The target is the D-alanyl carrier protein from Clostridiaceae.

Target sequence: MEEKVLSILEDICGTDEIKNDMDIDLFENGLLDSLGVIELIVDIEDNFNIKLEPTEVKREDISTPRKVIEYLSKRT

Starting minibinder: SLRRFMAVVAELIRVLEAAKTQRELIKGLAPIIADPVKRDTLLGQTVEKFSVPVKKDLVKFLKAAKKGNLGFKIAEKEWKKFKSDAIRQAKALQ

This is the structural model for those sequences.
């Protein structure tokens, strides 16, 4: 799960630096925006069959690669 | 709100039906993604209602529209299926 999630984030954010800094703030660094959040939600459903509601996913819960992985681990 | 949701769905249907080419779809989506109210309604309430294959393609076109990438395209067979399925699914939300 973790390696796949990091790969998804790299594709969405357009960088290979995700694996080097698990605590980088994705929004403050301009790597993720509202459309990017929807891309993430769609890719997570496609790859893991975990359906995330866009209105329930808070920015603070997915603001770093580590938080994204932790968020998903609670839903498996 | 329900009224805002239905208005965005109706506009999306109009854009999808009017687009004879992938380039025309990108152009038609640009005003929607540029309007903060329409964009937030589309992303927060509408996209998630589609099947996964439609969602994936719709998000690609929305990204192209946001970046002004009028050269973006998917395979023509996939385009025809996406357009047909997206229209059918959007109409089912009405």
């Amino acid at each position: 799960m973790e390696e796949k999630v990091l790969s998804i984030l790299e594709d969405i954010c357009g960088t290979d630096e995700i694996k080097n800094d698990m605590d980088i703030d994705l929004f403050e660094n301009g790597l993720l925006d509202s459309l990017g959040v929807i891309e993430l939600i769609v890719d997570i459903e496609d790859n893991f069959n975990i359906k995330l509601e866009p209105t329930e996913v808070k920015r603070e819960d997915i603001s770093t690669p580590r938080k994204v992985i932790e968020y998903l681990s609670k839903r498996t | 709100s329900l009224r805002r949701f239905m208005a965005v769905v109706a506009e999306l249907i109009r854009v999808l039906e009017a687009a004879k080419t992938q380039r025309e779809l990108i152009k038609g989506l640009a005003p929607i993604i540029a309007d903060p109210v329409k964009r937030d309604t589309l992303l927060g309430q509408t996209v998630e209602k589609f099947s996964v294959p439609v969602k994936k393609d719709l998000v690609k076109f929305l990204k192209a529209a946001k970046k002004g990438n009028l050269g973006f395209k998917i395979a023509e067979k996939e385009w025809k299926k996406f357009k047909s399925d997206a229209i059918r699914q959007a109409k089912a939300l009405q």

All structures and binding effects here are model predictions, and experiments might show something different.

## Trial 1: position 52

The binder substitution V52->K gives a predicted loss, so the starting design remains the baseline. In helix 4, valine rests against target E45 and D46. Lysine keeps the E45 contact and hydrogen bonds to target N49, but it leaves D46, and binder K55 separates from target V42. The added hydrogen bond apparently does not repay the lost packing.

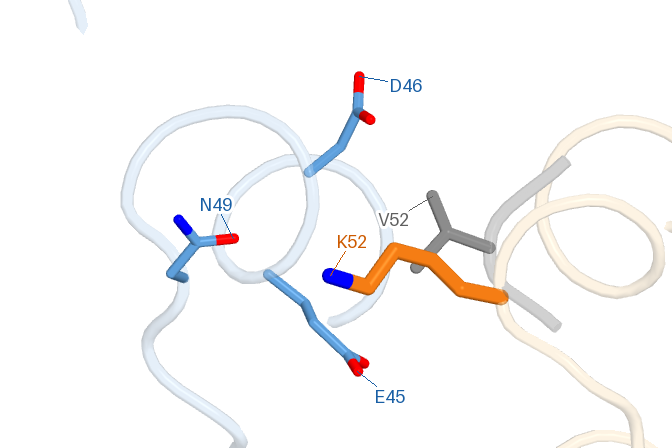
V52->K beside target E45, D46 and N49, with the old side chain gray, the new one orange and target residues blue. Throughout, dashed lines are the polar contacts of just the one model drawn; the text counts only contacts that most of the models share.

## Trial 2: positions 55, 63 and 66

K55->R + K63->G + K66->R produces a large predicted loss. The binder shifts on the target, and helix 4 gives up two salt bridges: R55 has no stable partner where lysine paired with target E45, and G63 only grazes target E39 and L35. Binder R66 keeps the bridge to target D33. The missing bridges are a plausible cause, although no substitution is tested alone.

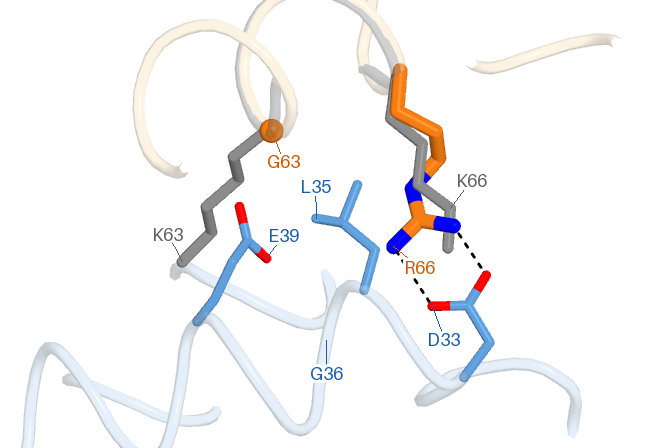
K66->R and K63->G near target D33, L35 and E39, with the old binder overlaid on the new pose.

## Trial 3: positions 43, 48 and 56

With L43->V + E48->R + K56->G, the predicted loss is large. The variant cannot be placed reliably on the target, so its contacts are unknown. In the baseline, binder L43 lies against target S34, L35 and I38, binder E48 meets target P54, and binder K56 pairs with target D46. A shorter side chain at 43 may weaken packing, and glycine may loosen helix 4.

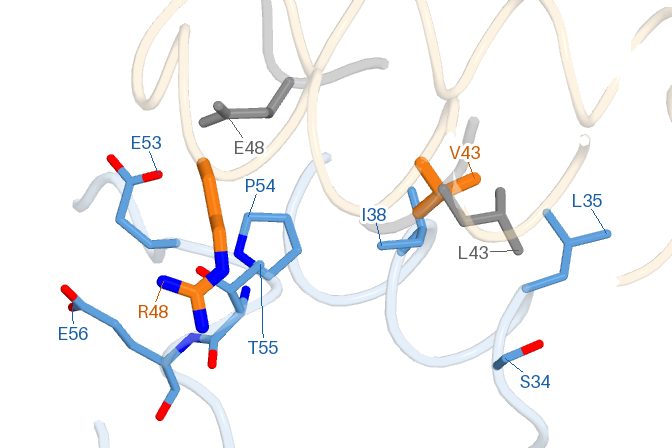
L43->V and E48->R overlaid on the earlier pose, near target S34, L35, I38, E53 and P54.

## Trial 4: position 66

K66->Q yields a predicted gain and enters the baseline. This helix 4 residue stays against target L35 and exchanges its salt bridge to target D33 for a hydrogen bond. Binder K63 also gains a hydrogen bond to the backbone of target I12. A neutral amide may suit a site that pairs an acidic loop residue with a hydrophobic neighbor.

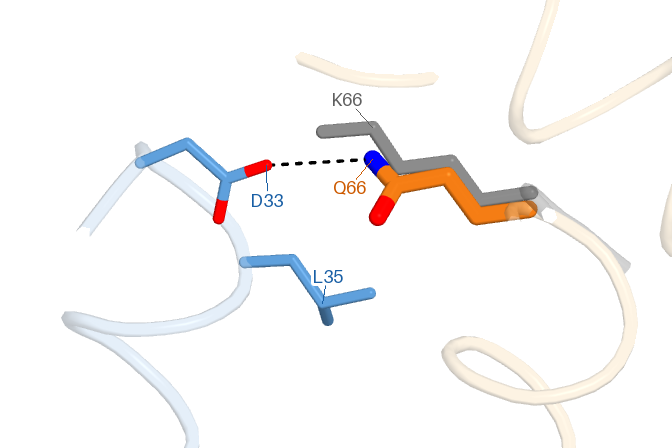
K66->Q beside target D33 and L35.

## Trial 5: positions 56, 59 and 63

K56->F + V59->N + K63->P leads to a large predicted loss. No dependable binding arrangement emerges. The substitutions remove the lysines that pair with target D46 and E39, along with the valine beside E39. Proline lacks a backbone hydrogen bond donor and may also distort helix 4, but these effects cannot be separated.

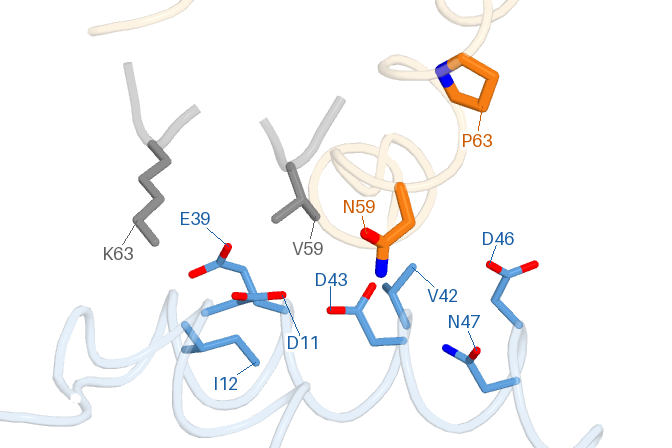
K63->P and V59->N overlaid on the earlier pose, near target I12, E39, V42 and D43.

## Trial 6: position 62

For L62->Q, the result is a large predicted loss. Both side chains reach target L35 from helix 4, but glutamine sets a polar amide against this hydrophobic residue, probably a poor match. In helix 3, binder L43 also loses target S34, while binder V47 picks up target P54.

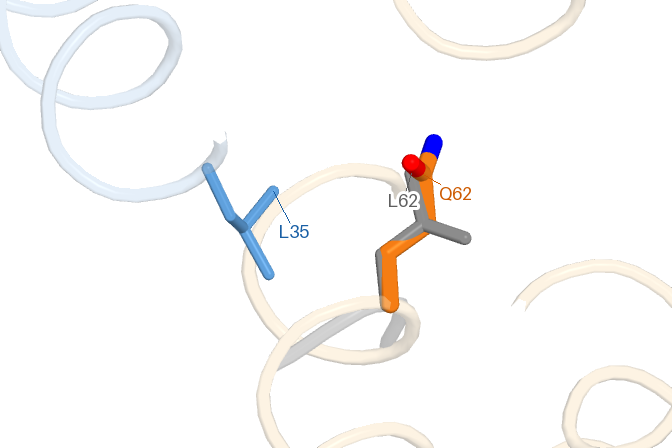
L62->Q next to target L35.

## Trial 7: positions 47, 48 and 52

V47->I + E48->G + V52->L brings a predicted gain, and all three substitutions join Q66 in the baseline. Binder I47 still meets target I38, and binder L52 still lies against target E45 and D46, each offering more hydrocarbon surface than valine. Glycine at 48 gives up contact with target P54 but removes a negative charge near target E53. Fuller packing, reduced repulsion or both could be responsible.

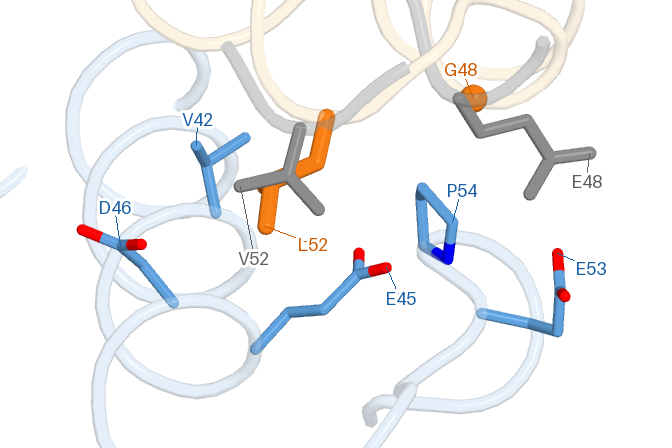
V52->L and E48->G near target E45, D46, E53 and P54.

## Trial 8: position 62

L62->I results in a predicted loss. Contact with target L35 persists, but binder Q66 no longer hydrogen bonds to target D33. Isoleucine is similarly hydrophobic and branches closer to the backbone, which suggests that shape matters here as well as polarity.

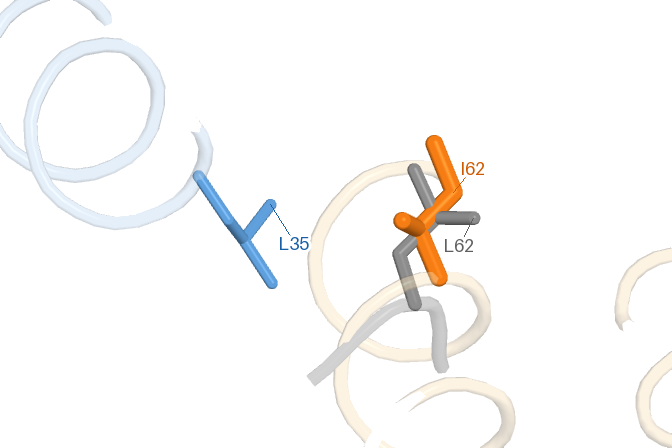
L62->I next to target L35.

## Trial 9: position 62

L62->H causes a large predicted loss. Histidine still touches target L35, but binder L43 loses target S34, as it does with glutamine at 62. Both polar replacements fare worse than isoleucine, consistent with L35 preferring an aliphatic partner.

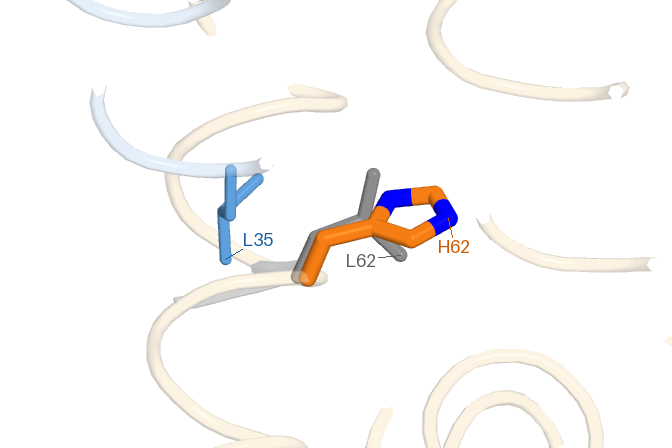
L62->H next to target L35.

## Trial 10: position 56

K56->L leaves predicted binding essentially unchanged, and the baseline keeps lysine. Leucine preserves the packing of helix 4 against target V42 and D46 without the salt bridge to D46. Either that bridge contributes little or the more hydrophobic side chain compensates for it.

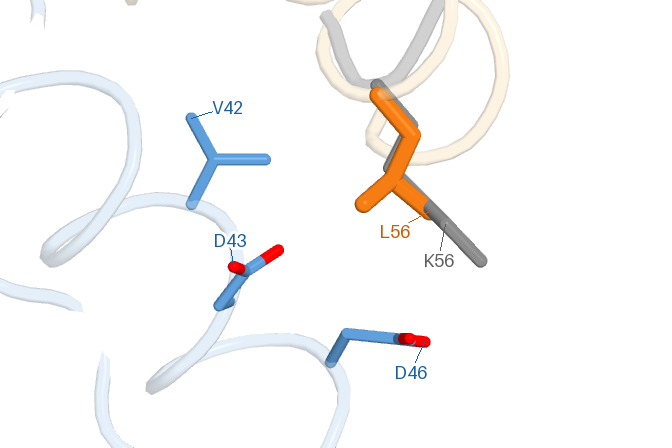
K56->L beside target V42, D43 and D46.

## Trial 11: position 59

V59->R incurs a large predicted loss. Arginine retains valine's contact with target E39 and adds salt bridges to target E39 and D43, so the contacts do not explain the result. One possibility is that this part of helix 4 sits too close to the target to accommodate a long side chain comfortably.

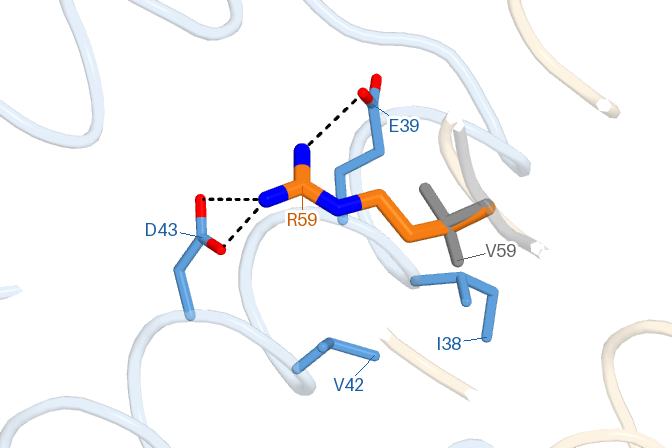
V59->R among target I38, E39, V42 and D43.

## Trial 12: position 47

I47->M is about neutral for predicted binding, so isoleucine stays. Both residues reach from helix 3 to target I38, which seems to accept either a branched or a flexible hydrophobic partner of this size.

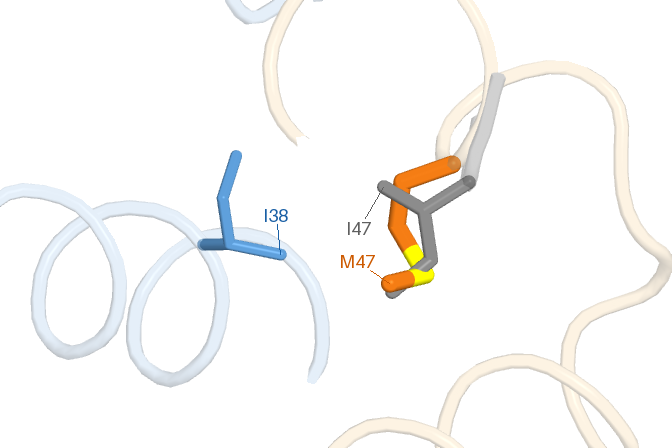
I47->M next to target I38.

## Trial 13: position 59

The outcome of V59->L is a predicted loss. Leucine touches target I38 and V42 as well as E39, but binder K56 loses target V42 and binder L62 loses target L35. The larger residue appears to make its contacts at its neighbors' expense. Limited room would fit both this result and that for arginine.

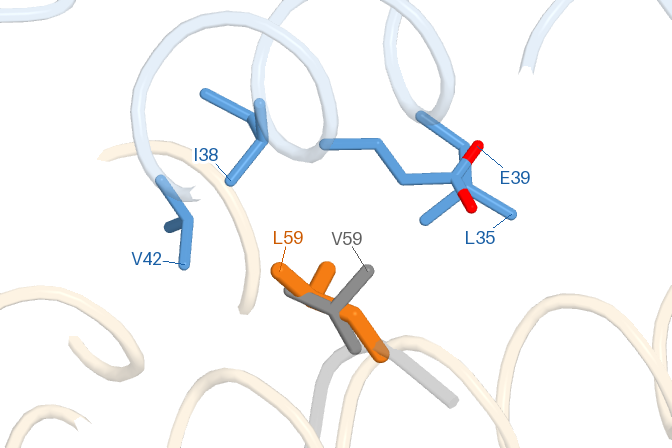
V59->L among target L35, I38, E39 and V42.

## Trial 14: positions 43, 47 and 66

Together, L43->Y + I47->Y + Q66->R give a large predicted loss. Both tyrosines keep the earlier contacts of helix 3, and Y47 extends to target V42, which binder K55 no longer touches. Binder R66 replaces the hydrogen bond to target D33 with a salt bridge. The rings may crowd the patch around target I38, although the positive charge at 66 could also contribute.

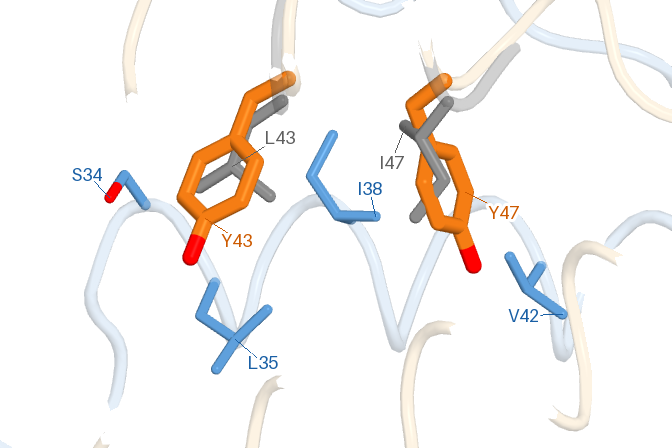
L43->Y and I47->Y beside target S34, L35, I38 and V42.

## Trial 15: positions 5, 47 and 66

F5->R + I47->V + Q66->E shows a predicted loss. Binder position 5, in helix 1, has no lasting target contact before or after. Valine at 47 offers target I38 a smaller partner, and glutamate at 66 puts a negative charge beside target D33 in place of a hydrogen bond. Repulsion is a likely contributor, but reduced packing or an effect on the binder's fold cannot be excluded.

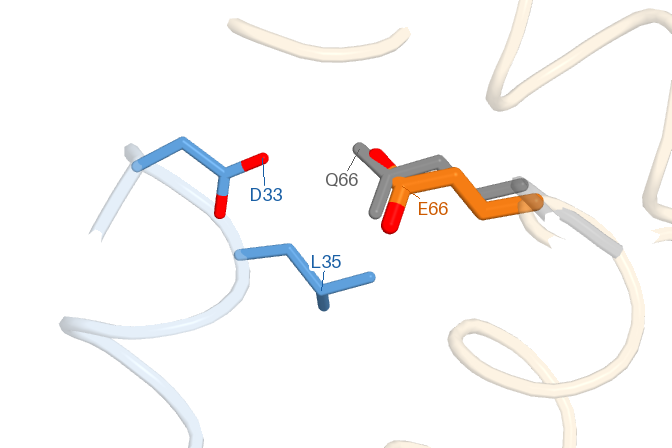
Q66->E beside target D33 and L35.

## Trial 16: position 67

K67->N makes no appreciable difference to predicted binding and is not retained. Neither side chain engages the target consistently from this helix 4 position, which probably explains the tolerance.

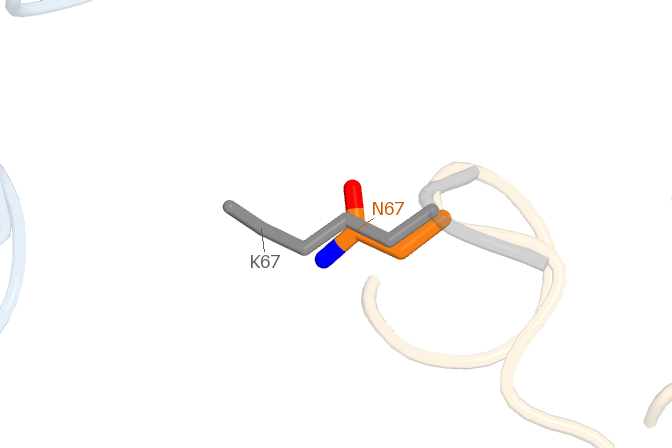
K67->N, with no target residue near enough to be drawn.

## Final design and interface preferences

The best design carries V47->I + E48->G + V52->L + K66->Q and shows a large predicted gain over the start, with a confidently modelled interface.

Final sequence: SLRRFMAVVAELIRVLEAAKTQRELIKGLAPIIADPVKRDTLLGQTIGKFSLPVKKDLVKFLKAAQKGNLGFKIAEKEWKKFKSDAIRQAKALQ

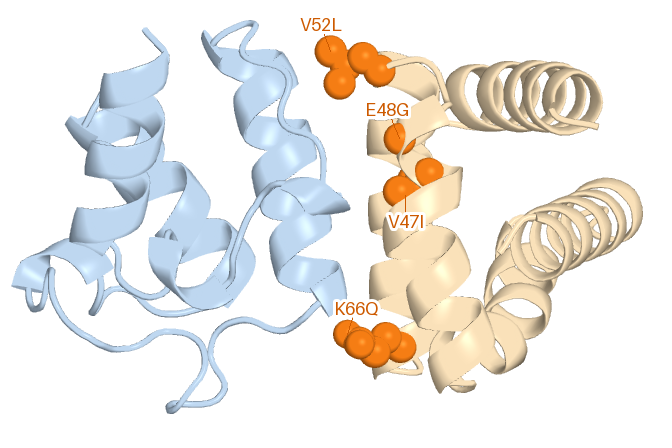
The final complex, with the target pale blue, the binder pale orange and side chains that differ from the start as orange spheres.

The predictions favor a binder whose helices 3 and 4 cover target L35 and I38 with aliphatic side chains of moderate size: leucine at 43 and 62, and isoleucine or methionine at 47. Binder positions 59 and 62 are the most clearly selective, preferring compact valine and leucine, respectively, over every replacement tried.

Around this patch, the favored design pairs binder K55 and K63 with target E45 and E39, and offers target D33 a neutral hydrogen bond from binder Q66. Leucine at 52 lies against target E45 and D46, and glycine at 48 avoids a like charge near target E53, though both are supported only in combination. Position 56 accepts lysine or leucine against target V42 and D46.

The predictions disfavor polar residues at 62, larger residues at 59 and lysine at 52 or 66. Combined substitutions also argue, less directly, against tyrosines at 43 and 47, glycine or proline at helix 4 contact positions, and an acid at 66. Although the target surface is acidic, additional salt bridges do not by themselves improve predicted binding.